Researcher: The target is a carrier domain-containing protein from Streptomyces.

Target sequence: MSSPTVEKTDAGPSPLELTAWLTERIATHLEMPAEDIRTDEPLGAYGLDSIYALTVVAEIEDHLGVTLEPTVMWDEPTVAGLVDIILAELPLAA

Starting binder sequence: SPVAFNGNESRAEALQIKSDIARDILSIIKELAQLPPDSERARELTRRLRKDAVDFDEVVEYLANN

The predicted pose of the binder on its target:
């Protein structure tokens, strides 16, 4: 019996860890301090380059083993919104 | 590029083209990481990536102005 599970709390990254990781990846591409990125601000406000945005998607998919719609970066996502999307996909990637 | 962009598409068509190119770029990035850089496949993918990057930026600019 597989319980109706929340393995993310037992084995996978926490929402806090994922938020910090994602914020750092985005900050690196934007060349700004991670603390200047608000998790509730649409990422378009920071002017992320198109290729770097798709590189972030590739990094998410490879680092976490998930599949994302790559254009999510152009639907005015926030870091918090991307974290929610990623957490919802984690069981599929295992 | 597997997707043609002419610069006079409807907004819905341009959004679909943007999505299709983005998926192709993502696939290329991942496959290149697995290939010897001097292989014919890597050279082919690099050429396609360069074209896709130009086309993607054009579609993004088009959508921003329309």
């Amino acid at each position: 019996m597989s319980s109706p599970t929340v393995e993310k709390t037992d084995a996978g990254p926490s929402p806090l860890e994922l938020t910090a990781w994602l914020t750092e990846r985005i900050a690196t591409h934007l060349e700004m301090p991670a603390e200047d990125i608000r998790t509730d601000e649409p990422l378009g406000a920071y002017g992320l380059d198109s290729i770097y945005a798709l590189t972030v998607v590739a990094e998410i998919e490879d680092h976490l083993g998930v599949t994302l719609e790559p254009t999510v970066m152009w639907d005015e996502p926030t870091v918090a919104g991307l974290v929610d999307i990623i957490l919802a996909e984690l069981p599929l990637a295992a | 590029s597997p997707v043609a962009f002419n610069g006079n598409e409807s907004r819905a068509e341009a959004l679909q083209i943007k999505s299709d190119i983005a998926r192709d770029i993502l696939s290329i990035i991942k496959e290149l990481a697995q290939l010897p850089p001097d292989s014919e496949r890597a050279r082919e993918l690099t050429r396609r990536l360069r074209k896709d990057a130009v086309d993607f930026d054009e579609v993004v600019e088009y959508l921003a102005n329309n």

Modeller: The structures and binding effects here are all computed estimates, which experiments would have to confirm.

Researcher: With the starting binder as the template, what does F56Y do?

Modeller: F56Y is predicted to bind far worse. F56, on the binder's second helix, rests against target S50 and W74, while the mutant cannot be reliably placed on the target. Tyrosine adds only a hydroxyl, so this spot may lack room or a partner for that group.

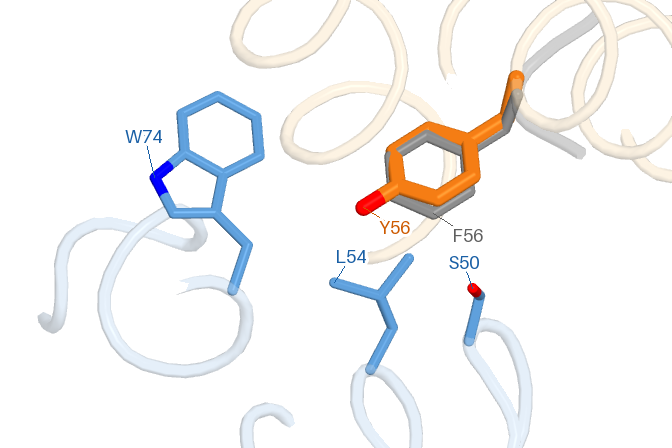
F56Y is shown with the old side chain in gray, the new one in orange, and target S50, L54 and W74 in blue. These views use one predicted model apiece and draw its polar contacts as dashes; the description keeps to bonds found in a majority of the models.

Researcher: What about A22Y, on the first helix?

Modeller: It is expected to hurt badly. The alanine's methyl group sits against target L54 and P70, and with tyrosine no dependable bound arrangement emerges. The ring probably cannot fit where the two proteins come so close.

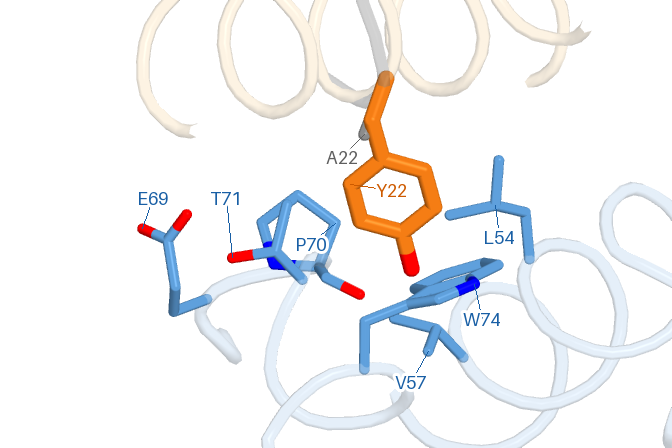
The A22Y mutant is laid onto the template's pose, near target L54, V57, P70 and W74.

Researcher: How does K30E fare?

Modeller: This mutant is predicted to bind much worse. K30, on the first helix, touches target A58 and forms salt bridges with target E61 and D62. With glutamate, the binder's placement is uncertain. Putting a negative charge beside those acidic residues likely turns attraction into repulsion.

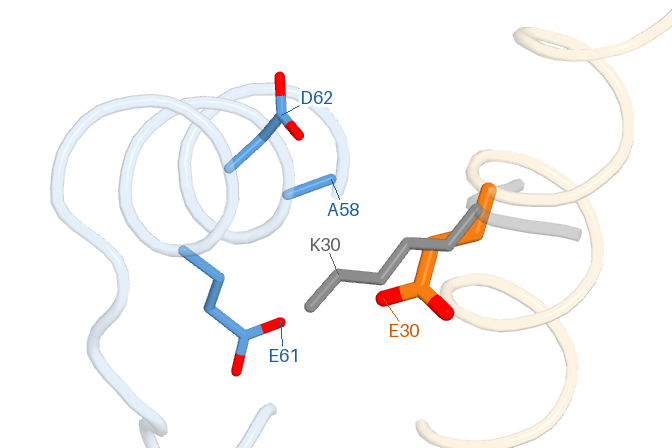
K30E is shown with target A58, E61 and D62.

Researcher: And R50H, on the second helix?

Modeller: R50H is expected to help, and this mutant becomes the template. The arginine has no consistent contact with the target, whereas histidine just grazes target I51. A compact ring may suit that hydrophobic neighbour better than a long charged chain, though so light a contact does not fully explain the gain.

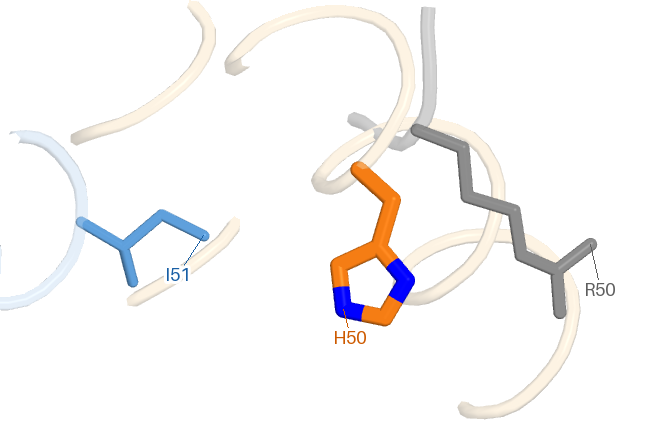
R50H is shown beside target I51.

Researcher: What happens with F56W?

Modeller: Binding is predicted to be far worse. Phenylalanine's fit against target S50 and W74 gives way to a complex with no reliable geometry. Tryptophan and tyrosine both add bulk and a polar group, which suggests the site prefers a plain ring of phenylalanine's size.

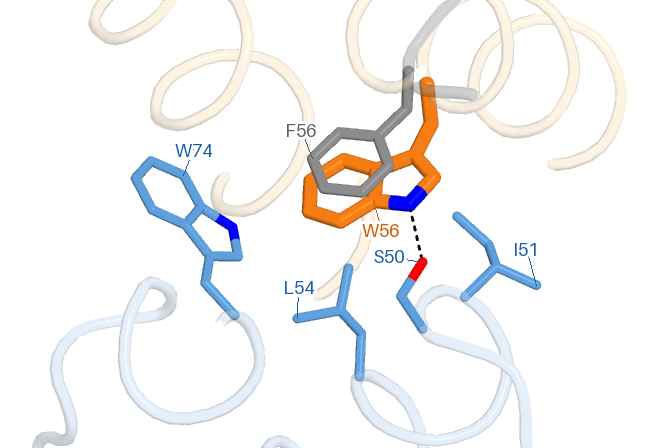
F56W is shown among target S50, I51, L54 and W74.

Researcher: What does K18R do on the first helix?

Modeller: It is predicted to bind far better, so it joins R50H in the template. Lysine lies against target T71 and W74. Arginine keeps the T71 contact and trades W74 for a salt bridge with target D75. Its longer reach and broad charged tip probably make that carboxylate easier to engage.

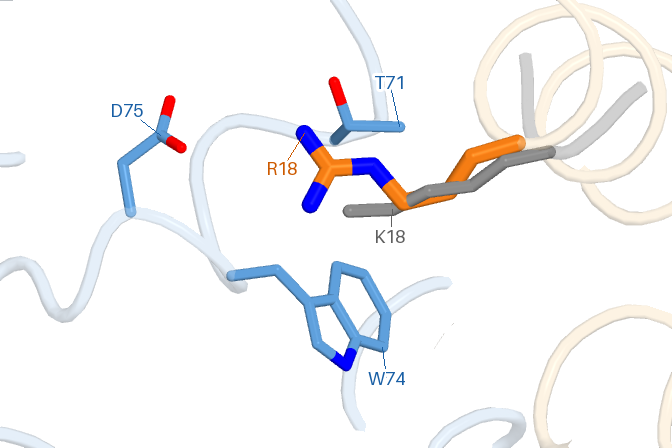
K18R is shown with target T71, W74 and D75.

Researcher: How about V60Y, on the second helix?

Modeller: That mutation is expected to hurt a great deal. Both valine and tyrosine touch target W74, but other contacts disappear: binder R18 and R23 lose their salt bridges to target D75 and E69, respectively, and binder F56 leaves target S50. The large ring may push the binder out of position.

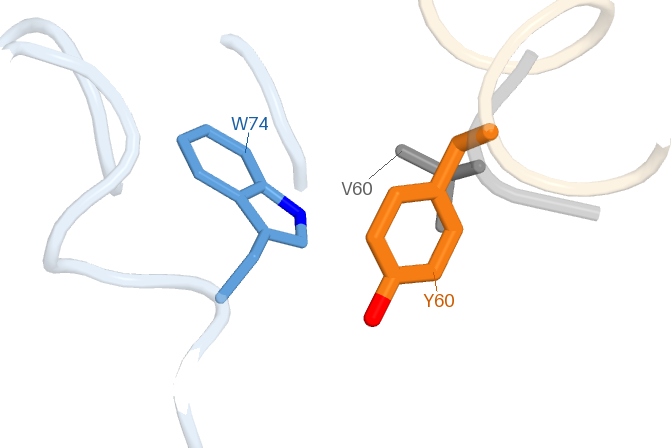
V60Y is shown next to target W74.

Researcher: What is the prediction for R18V?

Modeller: R18V is predicted to bind much worse. Arginine contacts target T71 and pairs with target D75, whereas the valine mutant has no trustworthy placement. A short, uncharged side chain cannot form that salt bridge, and valine's branching near the backbone may also weaken the helix.

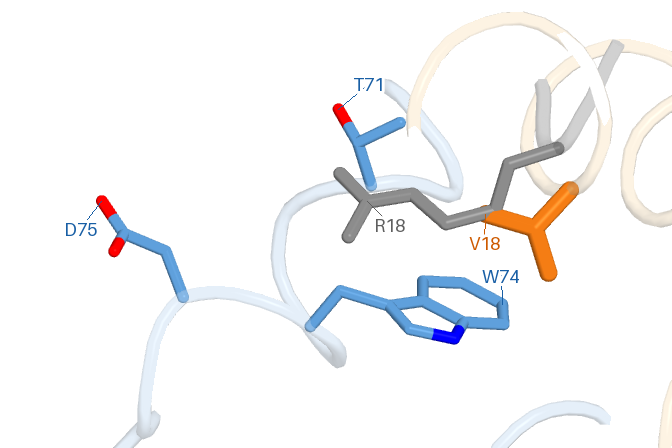
R18V is shown near target T71, W74 and D75.

Researcher: And V60L?

Modeller: Predicted binding is about the same, so the template keeps valine. Leucine meets target W74 as valine does. The position seems to accept a somewhat larger aliphatic side chain without profiting from it.

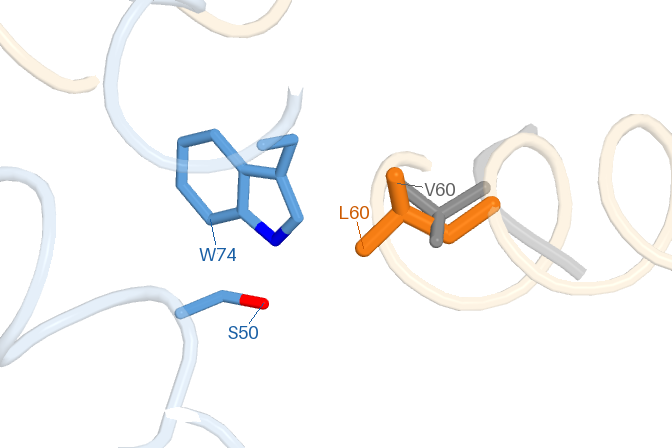
V60L is shown with target S50 and W74.

Researcher: What about I25V, on the first helix?

Modeller: It is expected to hurt. Both side chains contact target L54, so a change of partners does not explain the result. Valine is a carbon smaller and may cover that hydrophobic surface less completely.

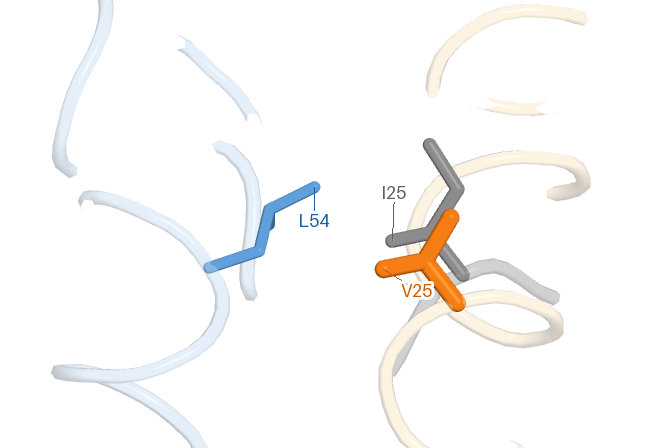
I25V is shown beside target L54.

Researcher: How does A22S compare with the template?

Modeller: This mutant is predicted to bind worse. Serine retains alanine's contact with target P70 but loses target L54, and new packing between binder K30 and target D62 does not compensate. Even a small polar group seems poorly suited to this close, nonpolar spot.

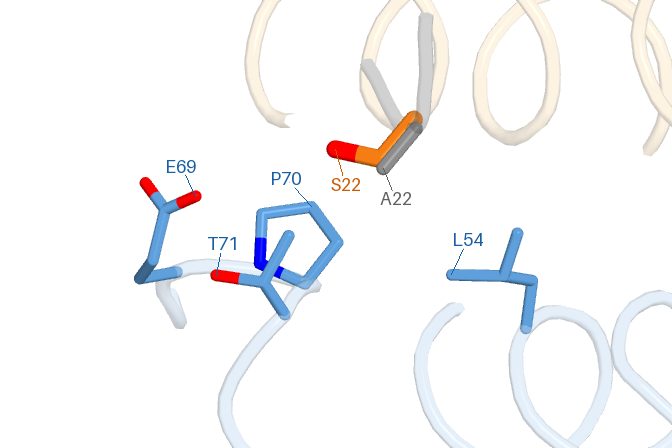
A22S is shown among target L54, E69, P70 and T71.

Researcher: What does K30A do?

Modeller: K30A is expected to hurt. Alanine gives up lysine's contact with target A58 and its salt bridges to target E61 and D62. Nearby, binder L26 shifts from target V57 and A58 to L54, and binder I29 loses target L54. The lysine may help hold this stretch of helix in place, and removing its charge appears less costly than reversing it.

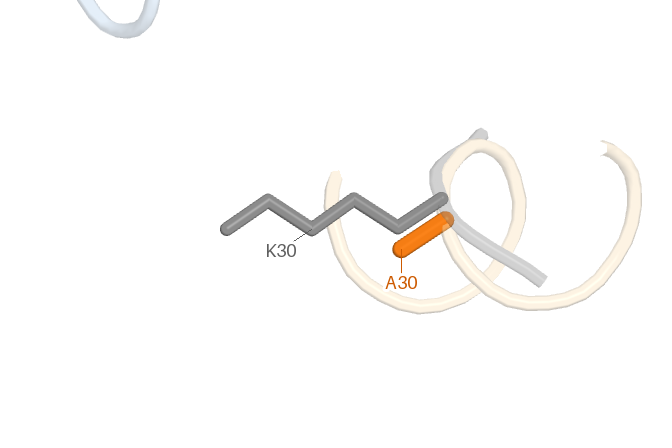
K30A is shown with the old binder laid onto the new pose, and no target residue is close enough to draw.

Researcher: And L26S, one helical turn away?

Modeller: It is predicted to bind far worse. Leucine nestles against target V57 and A58, while serine only brushes target L54 and P70. Binder S19 also loses its hydrogen bond to target E69, and binder K30 its salt bridge to target D62. Leucine's hydrophobic bulk probably seats the helix so that these polar contacts can form.

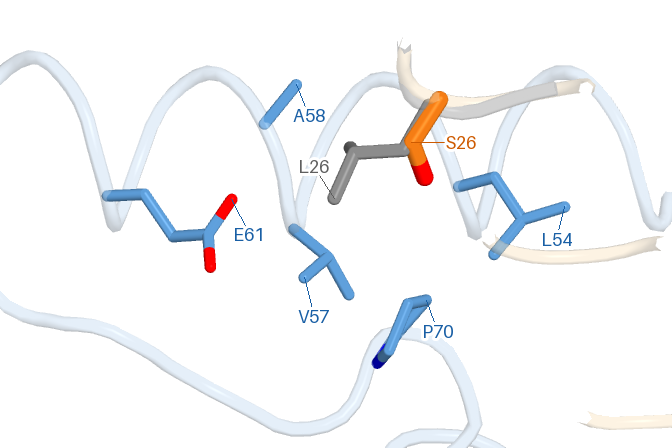
L26S is shown with target L54, V57, A58, E61 and P70.

Researcher: What happens with I25M?

Modeller: The mutant is predicted to bind better, and I25M is carried into the template. Methionine keeps isoleucine's contact with target L54 and also reaches target I51, although binder K30 loses its salt bridge to target D62. Taken with the valine result, this suggests that a longer, flexible side chain covers the hydrophobic patch more fully.

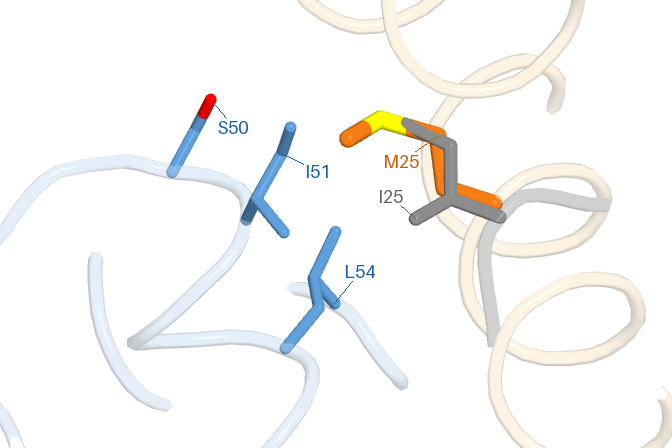
I25M is shown near target S50, I51 and L54.

Researcher: How does K30R fare?

Modeller: It is expected to make little difference, and lysine stays. Both residues touch target A58 and pair with target E61. Arginine restores the bridge to target D62 but loses lysine's packing against E61, and binder L26 loses target V57. These changes may cancel out, with either positive side chain suiting the acidic patch.

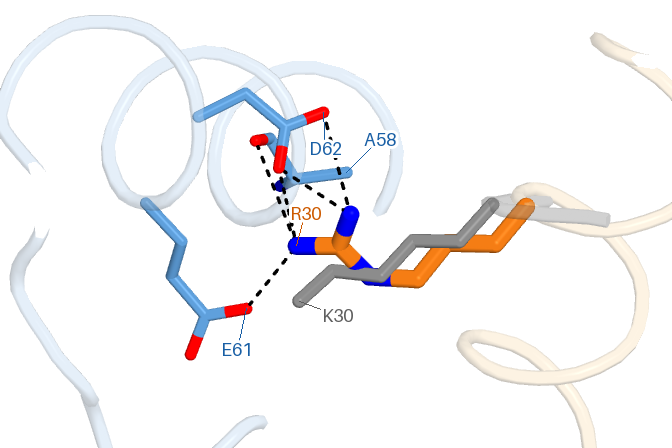
K30R is shown with target A58, E61 and D62.

Researcher: What about R18S?

Modeller: Binding is predicted to be worse. Serine only skims target T71, which arginine lies against, and the salt bridge to target D75 is gone. Binder L26 also loses target P70, though binder K30 regains its bridge to target D62. As with valine, the missing reach and charge are the likely cause.

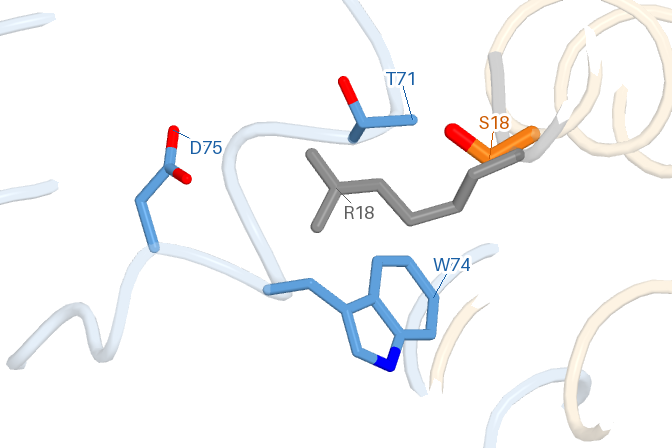
R18S is shown alongside target T71, W74 and D75.

Researcher: And A22K?

Modeller: A22K is expected to hurt severely. Alanine tucks against target L54 and P70, but the lysine mutant finds no convincing bound position. Alongside tyrosine and serine, this points to a site that disfavors polarity and has very little spare room.

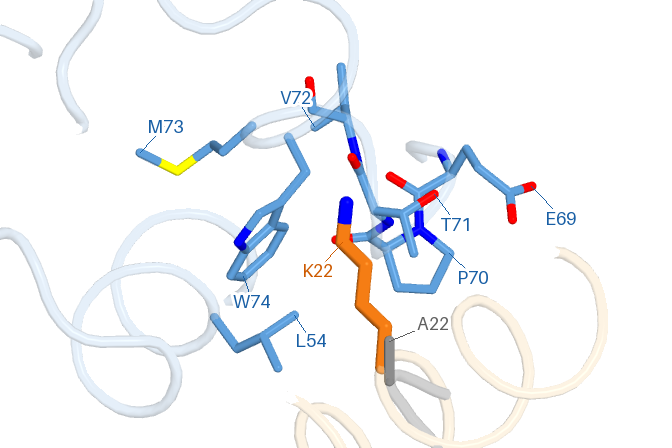
The A22K mutant is laid onto the template's pose, near target L54, E69, P70 and W74.

Researcher: What does A14L do, earlier in the first helix?

Modeller: Predicted binding is essentially unchanged, so the template retains alanine. Neither side chain makes lasting contact with the target, and the added hydrophobic surface presumably has nothing to engage.

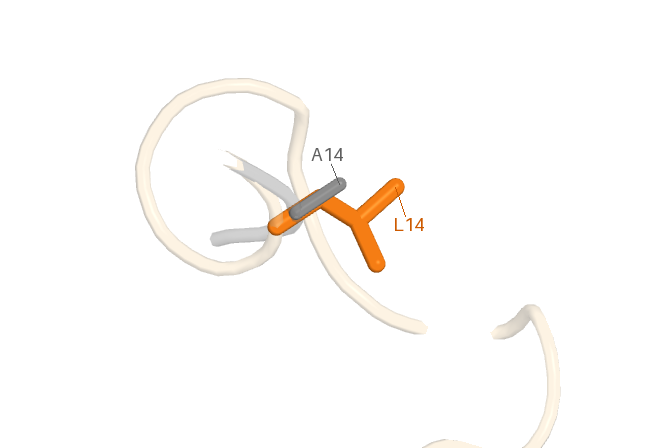
A14L is shown with no target residue near enough to draw.

Researcher: How about S19N, on the same helix?

Modeller: This mutant is predicted to bind worse. Serine hydrogen-bonds to target E69, whereas asparagine leans against target T71 instead. Both are polar, but the longer amide probably has unsuitable geometry for that bond.

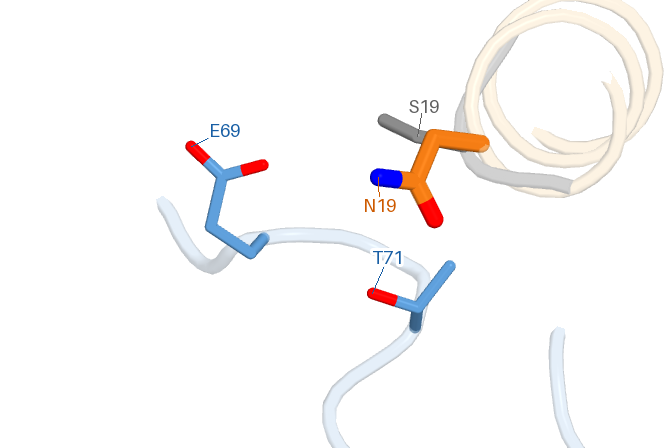
S19N is shown with target E69 and T71.

Researcher: Which design ranks highest overall?

Modeller: The one carrying K18R, I25M and R50H. It is predicted to bind far better than the starting binder, and its interface is modelled with confidence.

Its sequence is: SPVAFNGNESRAEALQIRSDIARDMLSIIKELAQLPPDSERARELTRRLHKDAVDFDEVVEYLANN

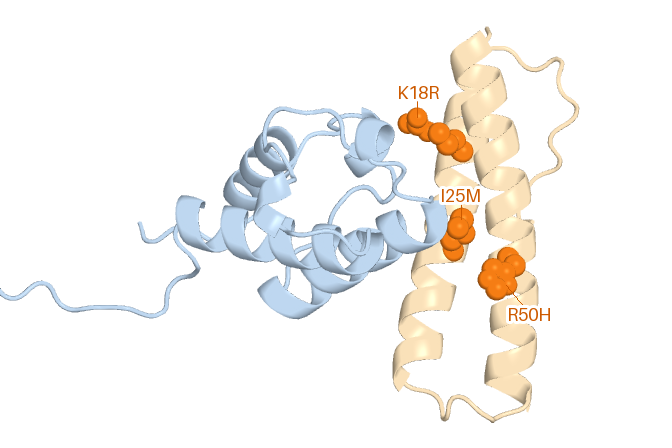
The whole complex is shown with the target in pale blue, the binder in pale orange, and side chains that differ from the start as orange spheres.

Researcher: What does this target want from a binder?

Modeller: The predictions favor a closely fitted hydrophobic centre. On the binder's first helix, that means a small alanine at 22 against target L54 and P70, a long methionine at 25 spanning I51 and L54, and leucine at 26 against V57, A58 and P70. On the second helix, they favor phenylalanine at 56 and valine or leucine at 60 against target W74, with histidine over arginine at 50 beside target I51.

Around that centre, they favor partners for the target's acidic residues: arginine at binder position 18 for D75, serine at 19 for E69, and lysine or arginine at 30 for E61. Binder R23 also pairs with target E69, binder D57 hydrogen-bonds to target S50, and binder I29, L49 and A53 add packing, though no mutant tests these positions.

The changes predicted to hurt, and so best avoided, are added bulk or polarity at binder position 22, larger rings at 56, tyrosine at 60, valine at 25, serine at 26, asparagine at 19, and loss of the positive charge at 18 or 30, particularly its reversal at 30.